The target was a bacterial N-acetyltransferase of the GNAT family, a group of enzymes that transfer acyl groups from coenzyme A to amines.

Target sequence: MGVSFRAATPSDIPALHALVESGYRGDSAKQGWTHEADLLGGQRTDQAALAEMIADPAQTILLAERDGALIGCVLIADKGGGVGYMGLLTVSPSLQAGGVGRALIGAAEAHARDALGAHTMELTVIKQRRELVEWYLRRGYALTGREEPFPLDDPRFGLPKTRDLVFVVLARAI

The binder was a nanobody, numbered here sequentially along its chain, as is the target.

Starting sequence: DVQLQESGGGLVQAGGSLRLSCAASGSLSRFWSVGWWRQAPGKEREFVARIHRSGSTNLADSVKGRFTISIDSAENTLALQMNRLKPEDTAVYYCFARGAFIYWGQGTQVTVSS

Modelled complex:
Amino acid sequence: MGVSFRAATPSDIPALHALVESGYRGDSAKQGWTHEADLLGGQRTDQAALAEMIADPAQTILLAERDGALIGCVLIADKGGGVGYMGLLTVSPSLQAGGVGRALIGAAEAHARDALGAHTMELTVIKQRRELVEWYLRRGYALTGREEPFPLDDPRFGLPKTRDLVFVVLARAI
Amino acid sequence: DVQLQESGGGLVQAGGSLRLSCAASGSLSRFWSVGWWRQAPGKEREFVARIHRSGSTNLADSVKGRFTISIDSAENTLALQMNRLKPEDTAVYYCFARGAFIYWGQGTQVTVSS
Repeated sequence: MGVSFRAATPSDIPALHALVESGYRGDSAKQGWTHEADLLGGQRTDQAALAEMIADPAQTILLAERDGALIGCVLIADKGGGVGYMGLLTVSPSLQAGGVGRALIGAAEAHARDALGAHTMELTVIKQRRELVEWYLRRGYALTGREEPFPLDDPRFGLPKTRDLVFVVLARAI
Repeated sequence: DVQLQESGGGLVQAGGSLRLSCAASGSLSRFWSVGWWRQAPGKEREFVARIHRSGSTNLADSVKGRFTISIDSAENTLALQMNRLKPEDTAVYYCFARGAFIYWGQGTQVTVSS
């Protein structure tokens, strides 16, 4: 489908920030098939946080582009011990088709395998986002039974509309 | 939430040593990695060192052979041993703890005089 992938650089930060916020928060996020806007307000990230992710040698943000336009992204982080982490998975809310999300996961898994030597990819999903959990199950991920706390009191990660937010951890052999 | 507090910063002559500590309000073992970044005046924050839960470490090229990172699990503290310090190591040093989110300490000043 003419989608290409490349690593983000600092010059990408303004466009990357706009993409991530459009996919996770507010009325633009509600145009997507799934979102967090009913669970969280405020920002999902900020430009300083993105700069730190790009500068960190244990992390990579891959960008998905089509026809010169940024249409998606994914963060890959090295957890050590042969385990990668996938986060910040974003597809432009107006571009749904489903194929870009699968392509981003495939690119992230390939990066984790080839660059990090990872044999397992892990990710976290807000437990209440059941449609997203089920989407990852259909992509071959499995619930690990582990949960991780959500940073309820740190506005860098959003303004929770409920205090029972928690992450479930999913994993896949890669 | 986790709170991180750095200590051990100060003024030292070039060639000297300092040991930074980072105390955590919750168990460091729940994080996939912990480590240090630093920020010199007028510069962006830069990576210094990390230790993964697995025990493996990463250090920035500029500090390899001079800095050592370790965890004392009995005391629930992260340490950075800094040897053969140079004036270019002058910065505010921040400890971090990384899980799905990253937590930062407030920083401790290290100043290396020539």

The site on the target took in helical Glu52 and Ala55, the Asp56–Ala58 loop with neighboring Gln59, a strand and turn from Ala77 to Gly81, strand residues Tyr85, Thr124, Glu148 and Phe167, and loop residues Pro151, Arg156 and Phe157. All structures and changes in binding described here were computed, not measured. Each candidate was compared with the working design, the best one up to that point.

The first candidate, Arg30Leu + Phe101Leu, was a poorer predicted binder than the starting design. Arg30 in the binder's CDR1 had only grazed target Pro149, and leucine made no lasting contact. In CDR3, Phe101 had rested against target Phe150, Pro151, Phe157 and Phe167, and the smaller leucine no longer reached Phe150. A backbone hydrogen bond from binder Ile102 to target Arg156 also disappeared. Either substitution could have been responsible.

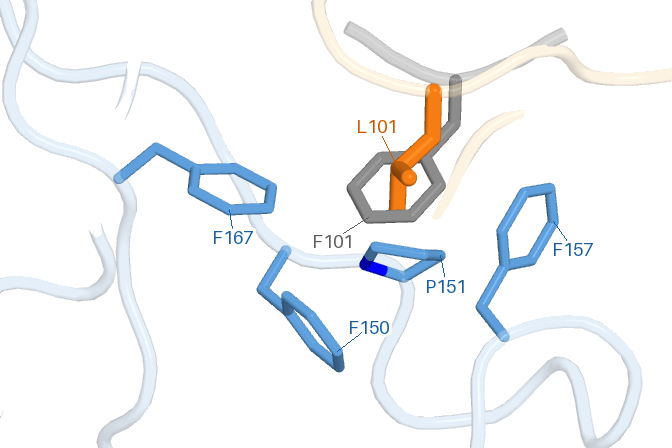
Phe101Leu beside target Phe150, Pro151, Phe157 and Phe167, with the old side chain in gray, the new one in orange and target residues in blue. The close-ups each come from a single predicted structure, whose polar contacts are dashed; only those that persist from model to model count as bonds in the text.

With His52Pro + Ser54Asp in CDR2, computed binding went down. His52 had hydrogen-bonded to the backbone of target Lys79 and lain against Lys79 and Gly80, while Ser54 had brushed Gly80 and Gly81. Neither replacement held a contact. The nanobody shifted, losing the Ile102 hydrogen bond and a salt bridge between its Arg50 and target Asp56. Proline restricts the backbone and may have distorted the loop, although it was not tested alone.

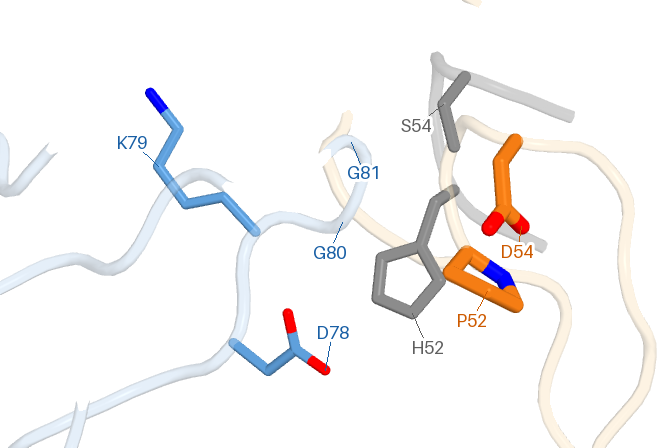
His52Pro + Ser54Asp near target Asp78, Lys79, Gly80 and Gly81.

Trp32Arg + Phe101Leu was expected to reduce affinity sharply. Trp32 in CDR1 had covered target Lys79 and Tyr85, but this candidate could not be placed reliably on the target. Phe101Leu had done less harm with its earlier partner, which cast suspicion on Trp32Arg. Arginine would remove a broad ring and bring a positive charge close to Lys79.

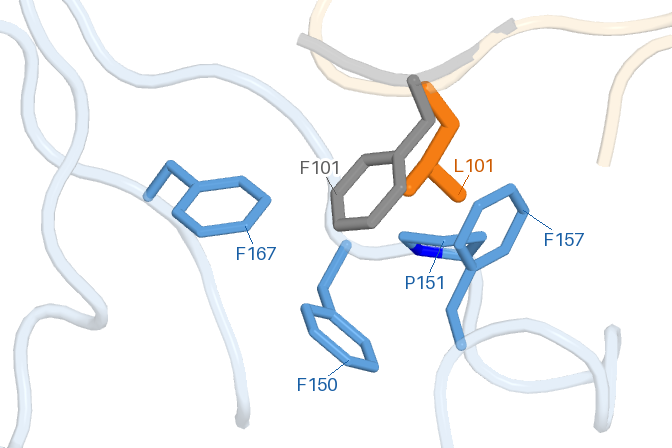
Phe101Leu laid onto the earlier design's pose, with target Phe150, Pro151, Phe157 and Phe167.

Arg50Ile was computed to be strongly unfavorable, and no dependable binding position emerged. Isoleucine is short and uncharged, so it could not replace the salt bridge from this CDR2 arginine to target Asp56. Since the substitution stood alone, the result suggested that this charge pair helped anchor the nanobody.

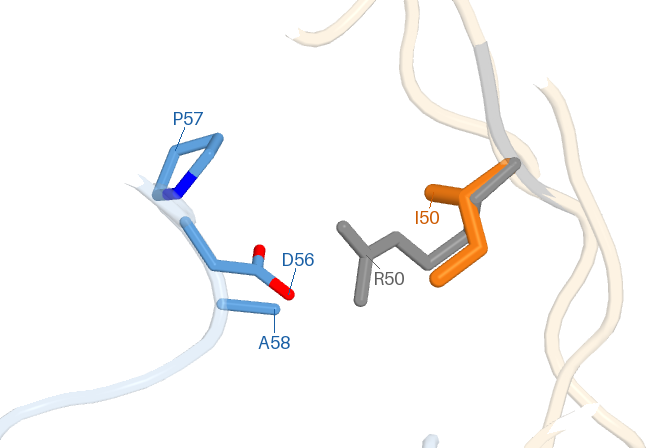
Arg50Ile laid onto the earlier design's pose, with target Asp56, Pro57 and Ala58.

Arg30Asn gave a poorer predicted binder. Asparagine gave up the faint contact with target Pro149, and hydrogen bonds from binder His52 to target Lys79 and from binder Ile102 to target Arg156 were lost. So marginal a contact hardly explained the result, and Arg30 may have acted indirectly by supporting the arrangement of the loops.

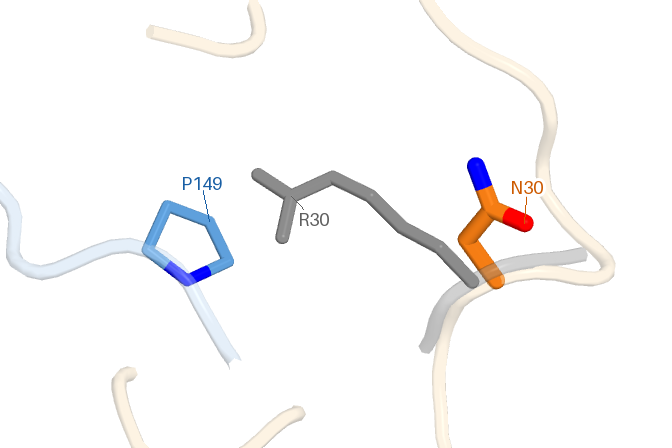
Arg30Asn near target Pro149.

For Trp32Tyr + Phe101Arg, computed binding fell steeply, and the position of the nanobody became uncertain. Tyrosine offered target Lys79 and Tyr85 a smaller ring than tryptophan had, while arginine brought a charge to the nonpolar cluster around target Phe157 and Phe167. The two effects could not be separated.

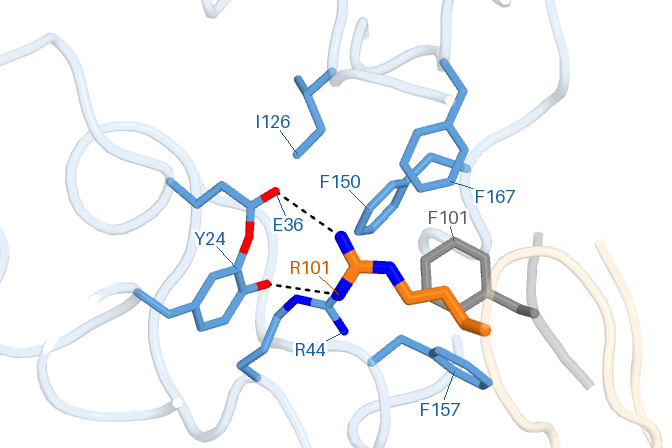
Phe101Arg with target Tyr24, Glu36, Arg44, Ile126, Phe150, Phe157 and Phe167.

Phe101Gln alone was expected to reduce affinity. Like leucine, glutamine stayed against target Pro151, Phe157 and Phe167 but lost Phe150. A flexible polar amide was probably a weak substitute for a flat, nonpolar ring among these side chains. The starting sequence remained the working design.

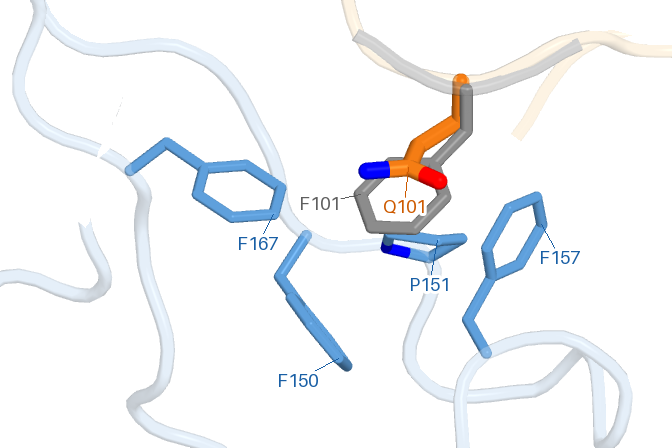
Phe101Gln among target Phe150, Pro151, Phe157 and Phe167.

Ser54His + Ala100Ile was computed to be favorable and became the working design. Histidine settled against target Gly80, which serine had only skimmed. In CDR3, Ala100 had scarcely reached target Tyr85, Thr124, Glu148 and Phe167, whereas isoleucine fitted closely against Thr124, Glu148 and Phe167. Both larger side chains plausibly filled unused space, and neither could be credited alone.

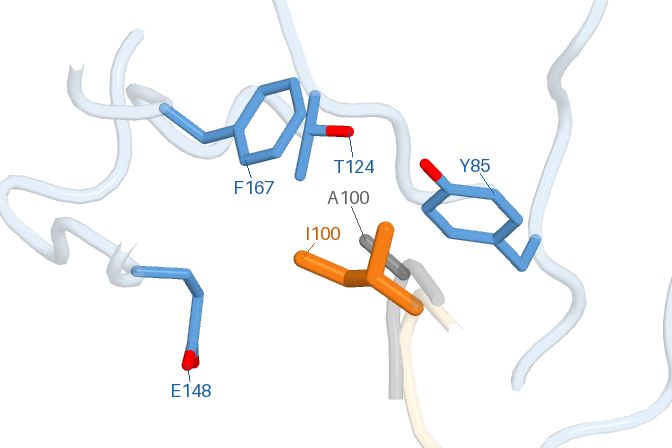
Ala100Ile with target Tyr85, Thr124, Glu148 and Phe167.

Arg98Lys, also in CDR3, was expected to enhance affinity and was carried forward. Arginine had hydrogen-bonded to target Gln59, while lysine kept the positive charge but made only glancing contact there. The contacts did not account for the gain, though they implied that this hydrogen bond was dispensable.

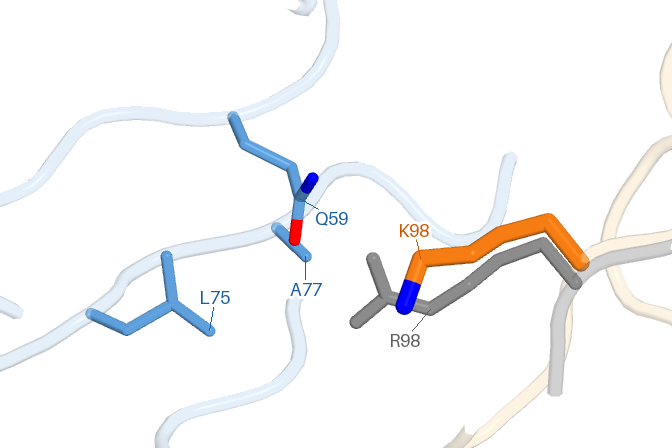
Arg98Lys near target Gln59, Leu75 and Ala77.

When Ile100Tyr was introduced, computed binding went down. Tyrosine kept target Thr124 and Glu148 and reached Tyr85, but lost the contact that isoleucine had made with Phe167. The space seemed to suit a compact, branched side chain better than a long ring with a polar tip, and isoleucine was retained.

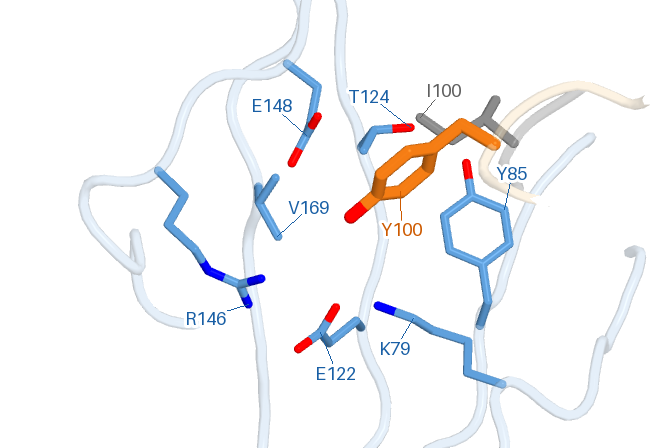
Ile100Tyr with target Lys79, Tyr85, Glu122, Thr124, Arg146, Glu148 and Val169.

His52Phe + His54Asp produced a better predicted binder, and both substitutions entered the working design. By this stage His52 lay against target Asp78 and Gly80, and His54 against Gly81. Phenylalanine spanned Asp78, Lys79 and Gly80, while aspartate formed a hydrogen bond to the Gly81 backbone. Glycines leave the main chain exposed, which can suit both a flat ring and a short hydrogen-bond acceptor. Asp54 had made no stable contact alongside Pro52, so its role apparently depended on its surroundings.

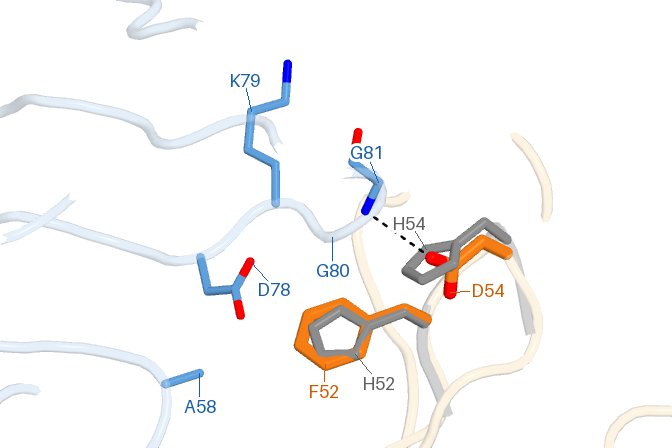
His52Phe + His54Asp beside target Ala58, Asp78, Lys79, Gly80 and Gly81.

Phe52Leu was computed to be highly unfavorable. Leucine kept only target Gly80, losing Asp78 and Lys79. Binder Asp54 now pressed against Gly80 and Gly81, and binder Arg53 came close to the like charge of target Lys79. Nonpolar character alone was evidently insufficient, perhaps because a branched side chain could not cover the strand as a ring did.

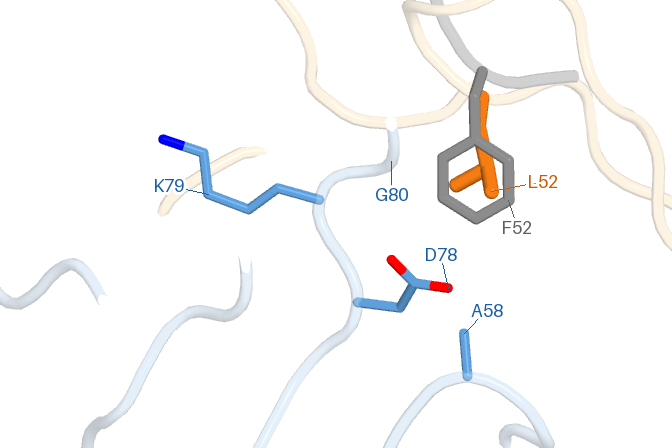
Phe52Leu with target Ala58, Asp78, Lys79 and Gly80.

Ile102Tyr + Tyr103Asp in CDR3 was expected to reduce affinity. Both original residues had been only loosely in touch with target Arg156. Tyr102 lay against target Glu52 and Asp56, hydrogen-bonded to Asp56 and made a backbone hydrogen bond to Arg156, with which Asp103 formed a salt bridge. Binder Lys98 also gained a hydrogen bond to target Gln59, and binder Phe101 met Arg156. However, binder Ile100 left target Thr124, Glu148 and Phe167 for Phe157. The new polar contacts seemingly did not repay the loss of that snug fit.

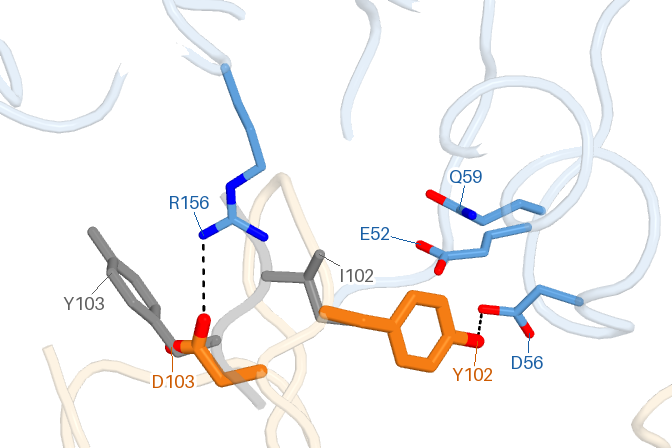
Ile102Tyr + Tyr103Asp with target Glu52, Asp56, Gln59 and Arg156.

With Phe52Asn, computed binding dropped markedly. The small, polar asparagine held none of the ring's contacts with target Asp78, Lys79 and Gly80, and binder Asp54 lost its hydrogen bond to target Gly81. As with leucine, the likely shortcoming was poor coverage of the strand.

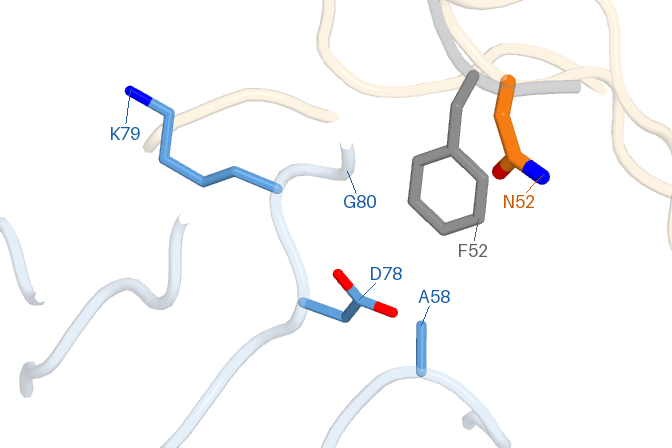
Phe52Asn near target Ala58, Asp78, Lys79 and Gly80.

Trp32Ile + Ile102Glu was a far poorer predicted binder, with no trustworthy placement on the target. Isoleucine removed the broad ring that had lain over target Lys79 and Tyr85, and glutamate added a charge where Ile102 had lightly met target Arg156. Every replacement of Trp32 had fared very badly, but each came with a second substitution, so its importance remained an inference.

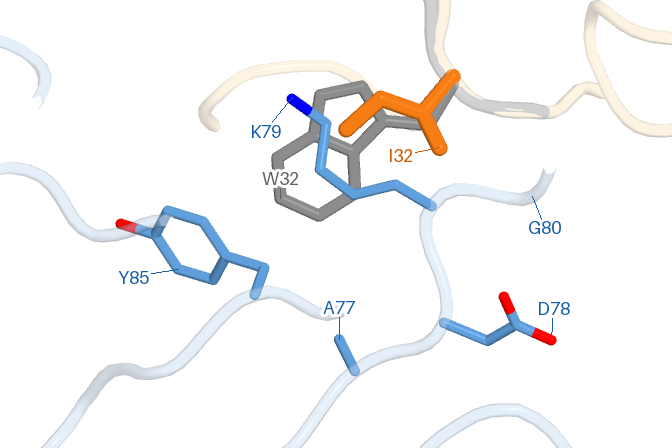
Trp32Ile laid onto the earlier design's pose, with target Ala77, Asp78, Lys79, Gly80 and Tyr85.

Phe52Tyr left computed binding essentially unchanged, and phenylalanine stayed in the working design. Tyrosine covered the same target residues, Asp78, Lys79 and Gly80, although the hydrogen bond from binder Asp54 to target Gly81 was lost. This suggested that the ring mattered more than that bond.

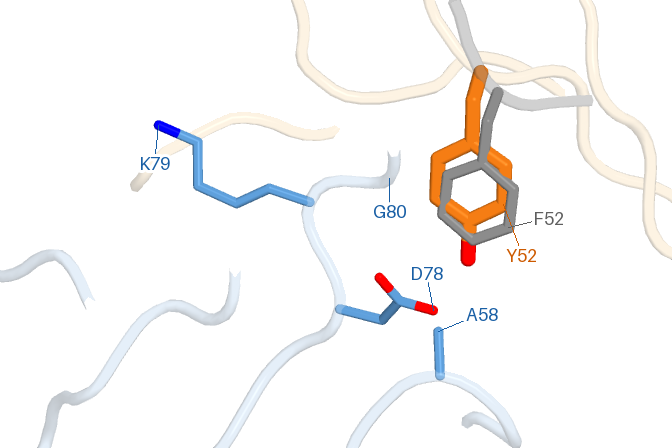
Phe52Tyr beside target Ala58, Asp78, Lys79 and Gly80.

The best design overall differed from the start by His52Phe + Ser54Asp + Arg98Lys + Ala100Ile. It was a far better predicted binder, and its interface was modelled with confidence.

Final sequence: DVQLQESGGGLVQAGGSLRLSCAASGSLSRFWSVGWWRQAPGKEREFVARIFRDGSTNLADSVKGRFTISIDSAENTLALQMNRLKPEDTAVYYCFAKGIFIYWGQGTQVTVSS

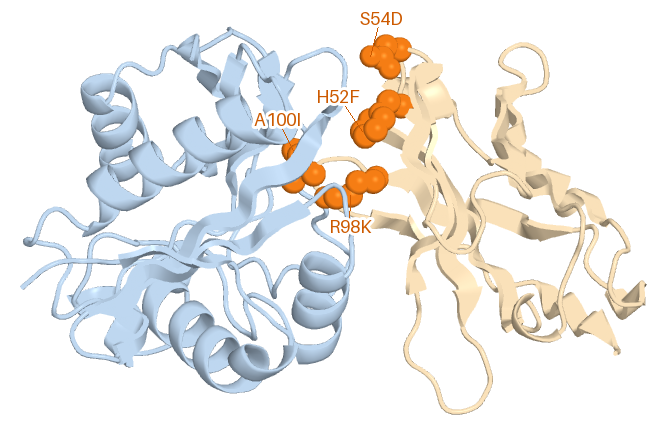
The final complex, with the target in pale blue, the binder in pale orange and the side chains that differ from the start as orange spheres.

For this target, the predictions favored closely fitting nonpolar side chains together with a well-placed salt bridge. The target's Asp78–Gly80 stretch called for phenylalanine or tyrosine at binder position 52, and target Asp56 for arginine at position 50. Compact isoleucine at position 100 suited target Thr124, Glu148 and Phe167, while phenylalanine at position 101 suited Pro151, Phe157 and Phe167. Binder Trp32, over target Lys79 and Tyr85, appeared worth keeping, as did Arg30. Lysine was preferred to arginine at position 98, and Asp54 could engage the backbone of target Gly81. Framework residues Trp37 and Phe47, never varied, completed the interface along target Glu52 and Ala55–Pro57. The predictions argued against leucine, asparagine or proline at position 52, tyrosine at 100, a polar side chain at 101, loss of the Arg50 charge, and extra polar contacts gained at the cost of dislodging Ile100.